Client: What is the target, and where does the binder sit on it?

Consultant: It is a protein from Candidatus Colwellbacteria containing a histidine kinase dimerisation/phosphoacceptor domain. The binder, a nanobody, is modelled on a mostly helical site that mixes aromatic and aliphatic side chains with lysines.

Client: Here is the target sequence: MENPGEGQEDHLRVLKHNLKTPLTVVKGYLSFWKNDSNLRFPPKKQKEFVMKALENAEKLEELINTTFEEIMKDYEKKENKVI

And the starting nanobody: QVQLQESGGGLVQPGGSLRLSCAASGSISGSDVVGWYRQAPGKQREPVAISINPDVTEYAEPVKGRFTISRDNAQNKVYLQMNSLKPEDTAVYYCWLYNLKTDSYSWGQGTQVTVSS

Modelled complex:
């Protein structure tokens, strides 16, 4: 039997996953820079990996902002209903 | 610690194809970085193909368009499809896994690929 909060928990788990996805991509690309030289790609490709890490950091920032806006919007709806 | 075992190597003529398989002894997480490296005689180990996650892949320039990495997380396997093989692809191919959470990595023992007439 489903309780009233289960839908919110699933939504939060999906949001966490969506936020973590670009973060793990950032960490994955940067891991080739920190590891020993046998794991590295040629310098030109390594620069490309840093740029792709930056792209995914920007995606993460956008997701954080839109998630915050959605949360604040829900708070405003609840505040208006009380009045 | 995850143990990795490659298979599917062998002798093939130029222009031929091989599919390498890598079996992992434990679960491959979607956050694990997996890949294939190779080492030719007298050379350093070099990257061939990596999967940052199930959706994001990178290839070394010499193999781009000819090789394809894929994973089957349900079966804990990683694959390398190698098409249009050239003599310069001759090497021992190693499966590799990097666990981002523990900052640790594992190597397989390697499988020989030989491309020769």
């Amino acid at each position: 039997m489903e309780n009233p909060g289960e839908g919110q928990e699933d939504h939060l788990r999906v949001l966490k996953h969506n936020l973590k996805t670009p973060l793990t991509v950032v960490k994955g690309y940067l891991s080739f820079w920190k590891n020993d030289s046998n794991l590295r790609f040629p310098p030109k490709k390594q620069k490309e990996f840093v740029m792709k890490a930056l792209e995914n950091a920007e995606k993460l920032e956008e997701l954080i902002n839109t998630t915050f806006e959605e949360i604040m919007k829900d708070y405003e709806k609840k505040e208006n209903k009380v009045i | 610690q995850v143990q990795l075992q490659e298979s599917g190597g062998g002798l093939v003529q130029p222009g031929g194809s091989l599919r390498l398989s890598c079996a992992a002894s434990g679960s491959i997480s979607g956050s694990d970085v997996v890949g294939w490296y190779r080492q030719a005689p007298g050379k350093q180990r070099e990257p061939v193909a990596i999967s940052i996650n199930p959706d994001v892949t990178e290839y070394a320039e010499p193999v781009k368009g000819r090789f394809t990495i894929s994973r089957d997380n349900a079966q804990n396997k990683v694959y390398l499809q190698m098409n249009s093989l050239k003599p310069e692809d001759t090497a021992v191919y190693y499966c590799w896994l990097y666990n981002l959470k523990t900052d640790s990595y594992s190597w397989g023992q390697g499988t020989q690929v030989t491309v020769s007439s």

Consultant: Every structure and change in binding I describe is computed, not measured. Numbering runs sequentially along each chain, without an antibody scheme. Each design is made from, and compared with, the best so far, the incumbent.

Client: With E58P, would the binder hold the target more firmly?

Consultant: No, less firmly, by prediction. In CDR2, E58 hydrogen-bonds to target Y29, rests against Y29 and F49, and forms salt bridges with target K45 and K52. Proline keeps only the F49 contact, and binder V33 and I50 each lose an aromatic partner. Losing the carboxylate probably matters, though proline also constrains the backbone.

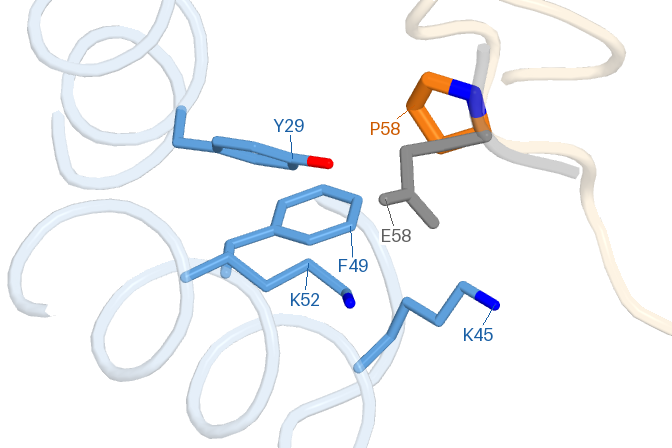
E58P, with the old side chain gray, the new one orange, and target Y29, K45, F49 and K52 blue. Dashes in these pictures mark polar contacts in a single prediction; the text follows the consensus of the predictions, so the two can differ.

Client: Does L100F do anything to binding?

Consultant: Yes, it is predicted to weaken it. L100, in CDR3, lies against target K27 and G28. Phenylalanine keeps both and adds target S31, so the contacts don't explain the loss. A rigid ring may fit this helix surface less comfortably.

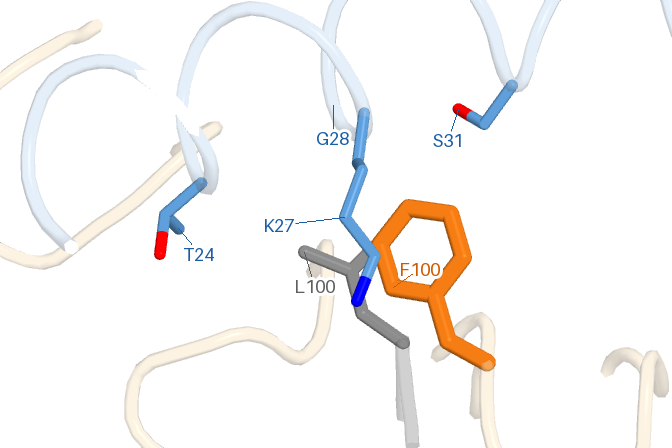
L100F beside target T24, K27, G28 and S31.

Client: How does binding shift, if at all, with E58S/Y59V?

Consultant: Predicted binding drops sharply, and the binder has no reliable placement. Serine lacks the charge and reach E58 uses to meet the target lysines, while neighbouring Y59 only grazes target F41 and K45 beforehand. That makes E58S the likelier cause, but the swaps aren't separated.

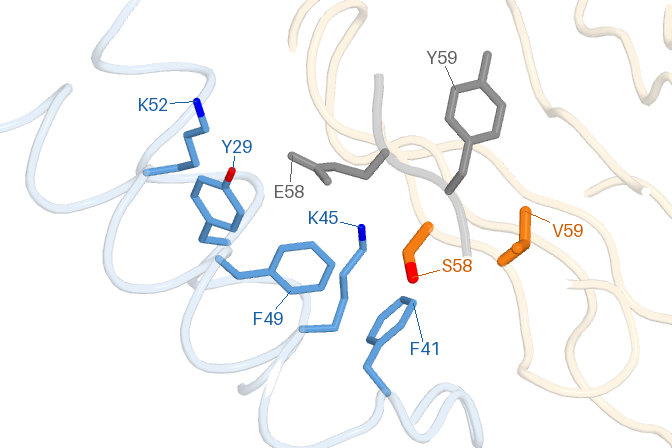
E58S/Y59V with target Y29, F41, K45, F49 and K52.

Client: Would D103G give a firmer hold?

Consultant: Yes, the predicted hold is firmer, and this design becomes the incumbent. D103, in CDR3, forms a salt bridge with target K34. Glycine makes no lasting contact, while binder V56 gains one with target V25. Perhaps the loop settles better without aspartate; an exposed salt bridge often barely repays the cost of shedding water.

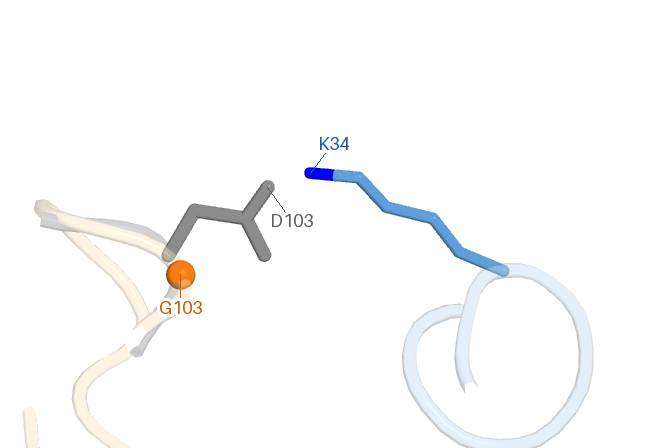
D103G beside target K34.

Client: Does G30D/I50V affect binding at all?

Consultant: Yes, it weakens modelled binding. In CDR2, I50 reaches target F32, F41 and F49, and the shorter valine misses F49. In CDR1, G30 skims target T24, while aspartate finds no steady partner. Binder V56 also loses target V25, and W107 loses target L39. Thinner hydrophobic packing is a plausible cause, though neither swap can be blamed alone.

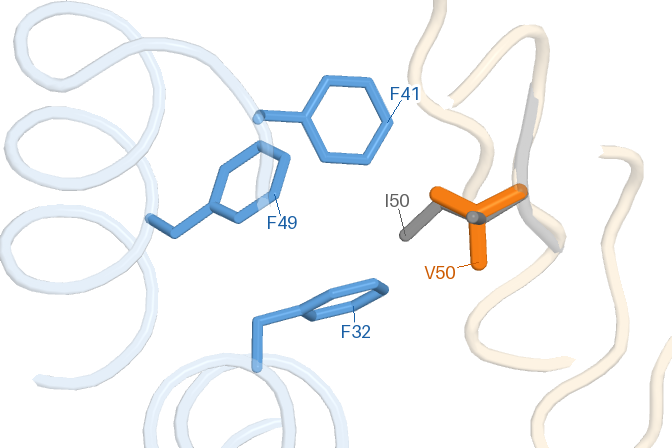
I50V among target F32, F41 and F49.

Client: Which way, if any, does binding move with L100S/Y105K?

Consultant: It is expected to move downward. Both swaps lie in CDR3. Serine only brushes target K27, where leucine covers K27 and G28, and lysine trades the tyrosine's hydrogen bond to target D36 for one to N35. Binder I50 and V56 also lose packing, so reduced nonpolar contact may again contribute.

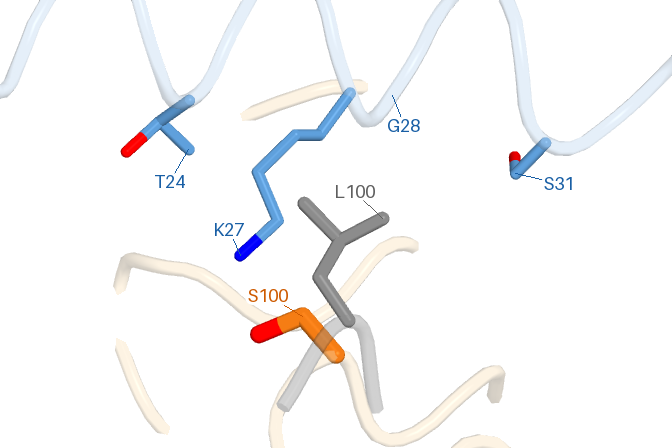
L100S near target T24, K27, G28 and S31.

Client: Would the binder grip more tightly with N53L/Y105Q?

Consultant: Yes, more tightly in the prediction, and both swaps join D103G in the incumbent. In CDR2, N53 hardly reaches target V25, whereas leucine settles against it, and binder I52 gains target T24. Q105 gives up the hydrogen bond to target D36 and only grazes N35 and L39. Matching leucine to a nonpolar valine is an appealing explanation, but the credit belongs to the pair.

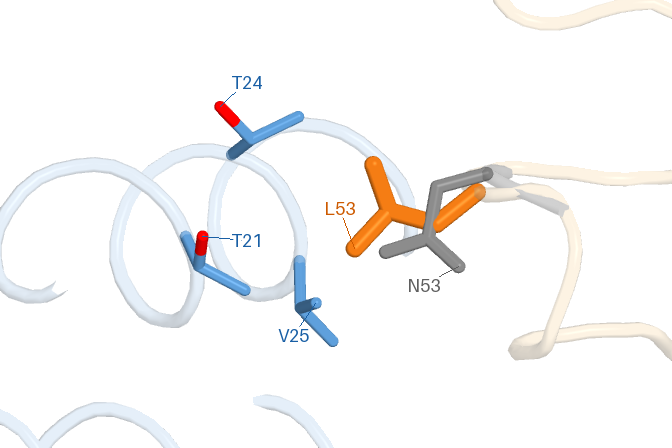
N53L beside target T21, T24 and V25.

Client: Does I52Y make any difference?

Consultant: Yes, it greatly weakens predicted binding. I52, in CDR2, nestles against target T24, G28 and Y29, and with tyrosine no dependable complex emerges. Glycine lets a partner come very close to a helix, so there may be little room for a ring.

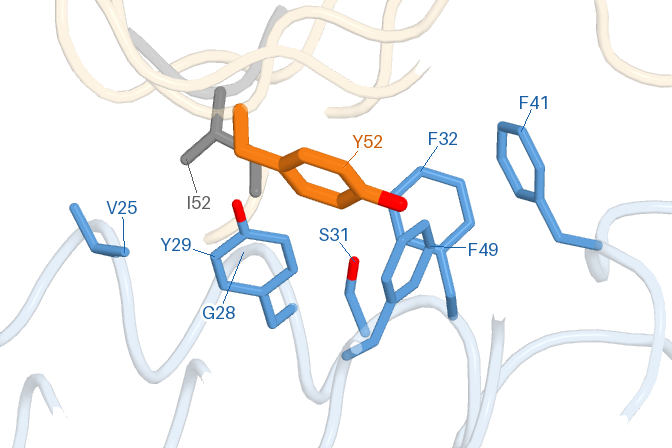
I52Y laid onto the incumbent's pose, with target V25, G28, Y29 and F32.

Client: Can you tell me how binding shifts with L100Y/Q105L?

Consultant: The computed shift is steeply downward. Tyrosine keeps the leucine's contacts with target K27 and G28, while L105 loses the glutamine's light touch on target N35 and L39. Binder I52 slips off target T24, and the backbone of binder Y59 loses a hydrogen bond to target K45. These CDR3 swaps seem to disturb how CDR2 sits.

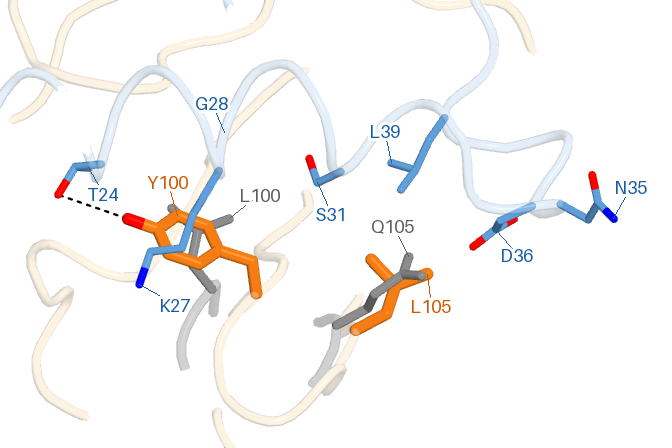
L100Y/Q105L with target K27, G28, N35 and L39.

Client: With Y98L/G103Q, would the hold be firmer?

Consultant: No, it is predicted to be about as firm as before, so the incumbent stays. In CDR3, Y98 leans on target S31 and N35, which leucine scarcely reaches. However, Q103 adds a hydrogen bond to target N35, and binder Q105 settles onto target L39. The losses and gains may cancel.

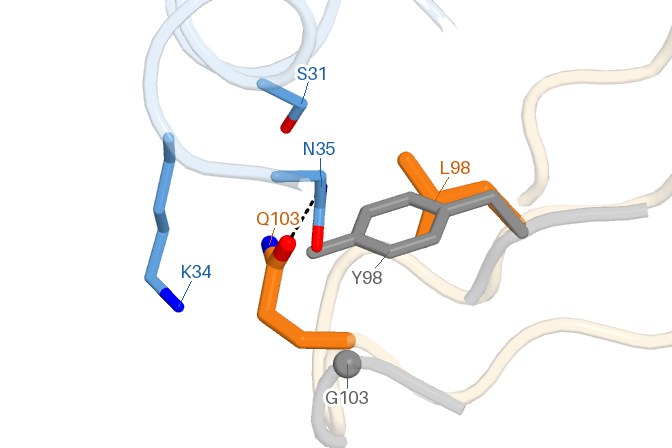
Y98L/G103Q beside target S31, K34 and N35.

Client: Does L53R/L100Y change binding?

Consultant: Yes, it is expected to weaken it. Arginine keeps target V25 and adds T21. Tyrosine exchanges target G28 for T24 and hydrogen-bonds to K27, while binder I52 loses T24. The contacts offer no clear explanation, although partly burying polar groups in place of leucines could be costly.

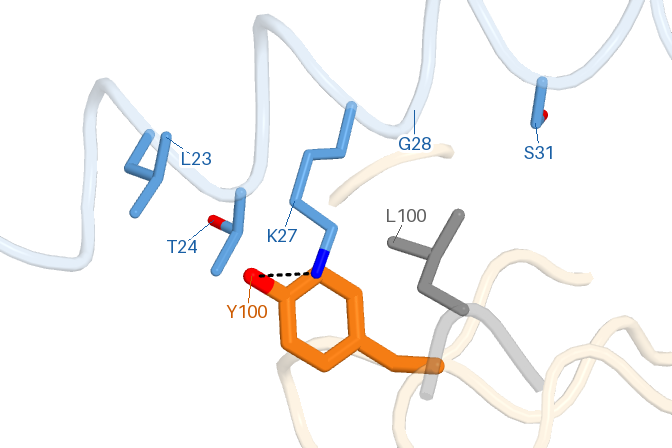
L100Y near target T24, K27, G28 and S31.

Client: How does binding respond, if at all, to V33S?

Consultant: It shifts downward in the prediction. V33, in CDR1, sits against the ring of target F32. Serine loses that contact and merely skims target G28. This lone swap suggests that F32 favors a nonpolar neighbour over a small hydroxyl.

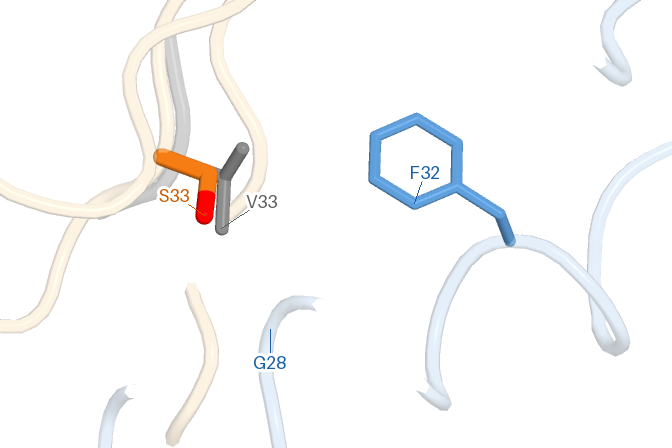
V33S beside target G28 and F32.

Client: Would I52F hold the target more firmly?

Consultant: No, far less firmly, as modelled. Phenylalanine keeps target G28 and Y29 but trades T24 for F32, and binder V33 loses its own contact with F32. The ring may crowd out its neighbour. Taken with I52Y, this points to shape as the problem, beyond tyrosine's hydroxyl.

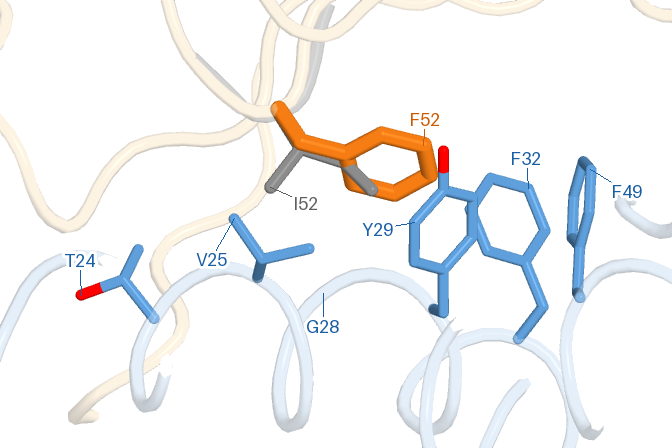
I52F among target T24, G28, Y29 and F32.

Client: Does L53Y/E58D do anything to binding?

Consultant: Yes, predicted binding weakens. Tyrosine only brushes target H17, T24 and V25, where leucine rests squarely on V25. Aspartate keeps the salt bridges and the hydrogen bond to target Y29, but loses packing against target K45 and lies near the like charge of target E48. Either swap might outweigh the new contacts of binder I52 and P54 with target V25 and T21.

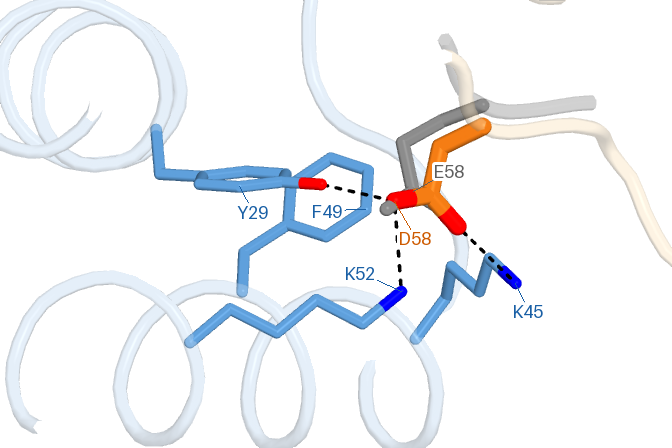
E58D with target Y29, K45, F49 and K52.

Client: What shift, if any, comes with I52F/E58T?

Consultant: A large downward one is predicted, with no trustworthy arrangement from which to read contacts. I52F is already very damaging alone. Threonine also lacks the charge E58 offers target K45 and K52, but its share of the loss is unknown.

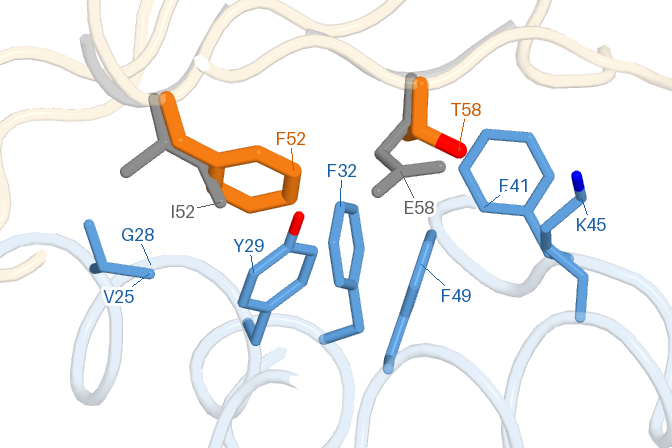
I52F/E58T with target G28, Y29, F32, K45 and F49.

Client: Would V56F/E58L tighten the grip?

Consultant: No, the expected grip is much looser, and the binder's position becomes uncertain. In the incumbent, V56 of CDR2 lies against target V25 and Y29. Phenylalanine may be too bulky there, and leucine at 58 can supply neither salt bridges nor a side-chain hydrogen bond.

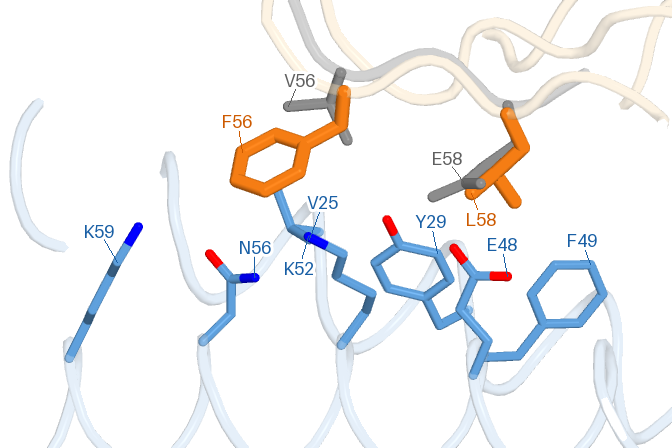
V56F/E58L with target V25, Y29, F49 and K52.

Client: Does W96E have any effect on binding?

Consultant: Not really, it is predicted to be neutral, and the incumbent stays. W96, in CDR3, covers target F32 and L39, whereas glutamate forms a salt bridge with target K34. Binder V33 loses F32, and framework Y37 loses its hydrogen bond to the target L39 backbone. Meanwhile, binder Q44 and R45 engage target N38, with R45 also meeting L39. That rearrangement may compensate.

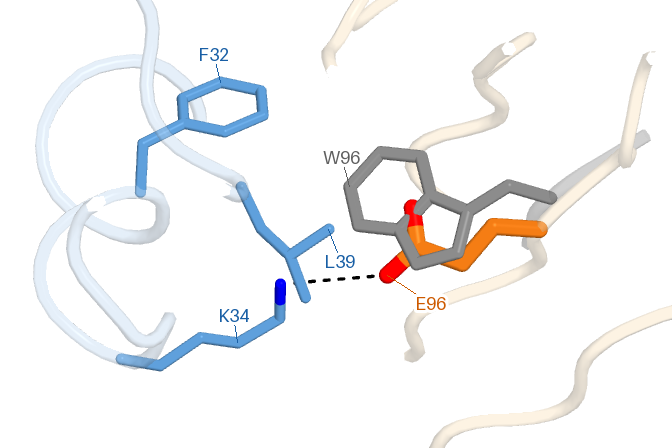
W96E beside target F32, K34 and L39.

Client: How does binding shift, if at all, with G30Y?

Consultant: It doesn't shift appreciably in the prediction, so the swap isn't kept. Glycine and tyrosine alike only graze target T24. This CDR1 position seems peripheral, giving the ring little to bury itself against.

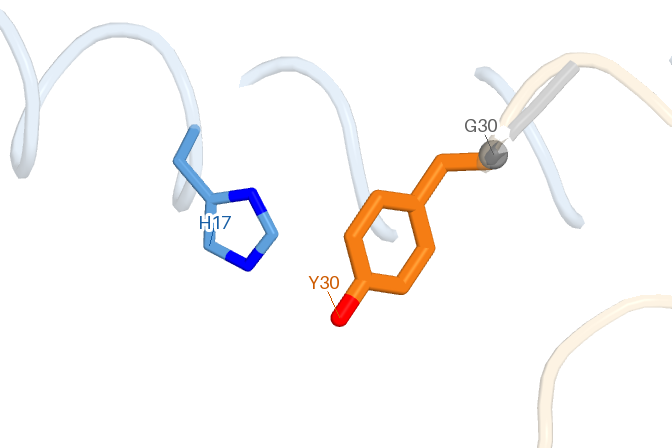
G30Y with target H17.

Client: With I52Q, would the binder hold on more firmly?

Consultant: No, much less firmly, by prediction. Glutamine hydrogen-bonds to the backbone of target T24 but gives up the isoleucine's packing on T24, G28 and Y29. Binder L53 loses target V25, and binder Y59 loses its backbone bond to target K45. The new polar contact apparently cannot replace a snug hydrophobic fit.

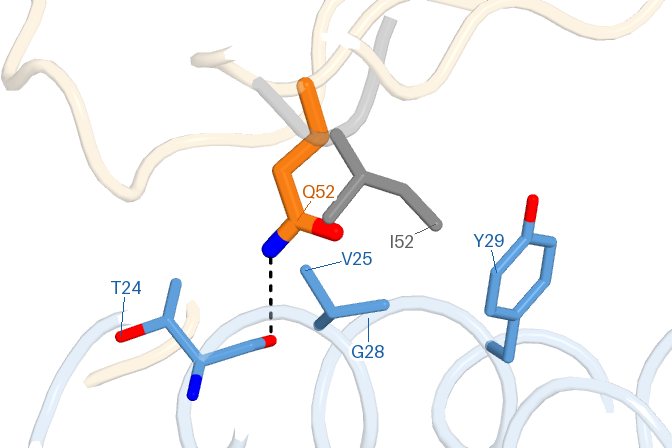
I52Q beside target T24, V25, G28 and Y29.

Client: Which design is best overall?

Consultant: The one carrying N53L/D103G/Y105Q. Its predicted binding is far better than the starting nanobody's, with moderate confidence in the modelled interface.

Its sequence is: QVQLQESGGGLVQPGGSLRLSCAASGSISGSDVVGWYRQAPGKQREPVAISILPDVTEYAEPVKGRFTISRDNAQNKVYLQMNSLKPEDTAVYYCWLYNLKTGSQSWGQGTQVTVSS

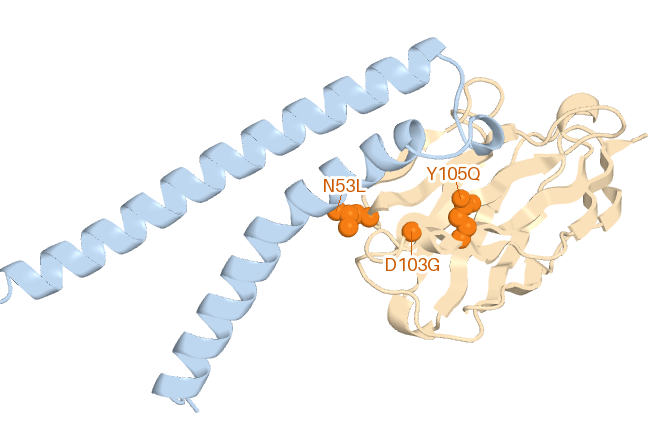
The whole complex, with the target pale blue, the binder pale orange and N53L/D103G/Y105Q as orange spheres.

Client: So what does this target want from a binder?

Consultant: The predictions favor an interface built around CDR2. Binder position 52 wants a compact, branched hydrophobe, isoleucine, against target T24, G28 and Y29. At 58 they favor glutamate, which reaches target Y29, K45 and K52; every design replacing it fares worse, though only proline appears alone. Nonpolar V33 and I50 suit the target's phenylalanines, L53 and V56 suit target V25, and L100 suits target K27 and G28. The evidence for 50, 53 and 56 comes only from paired swaps.

Glycine is favored over aspartate at binder 103, and glutamine at 105 does well alongside L53. Positions 30, 96 and 98 appear to tolerate some change. The predictions argue against rings at 52 or 100, polar replacements at 33 or 52, and shortening or neutralising E58. Extra contacts alone are a poor guide here, especially when a swap costs the neighbouring residues their packing.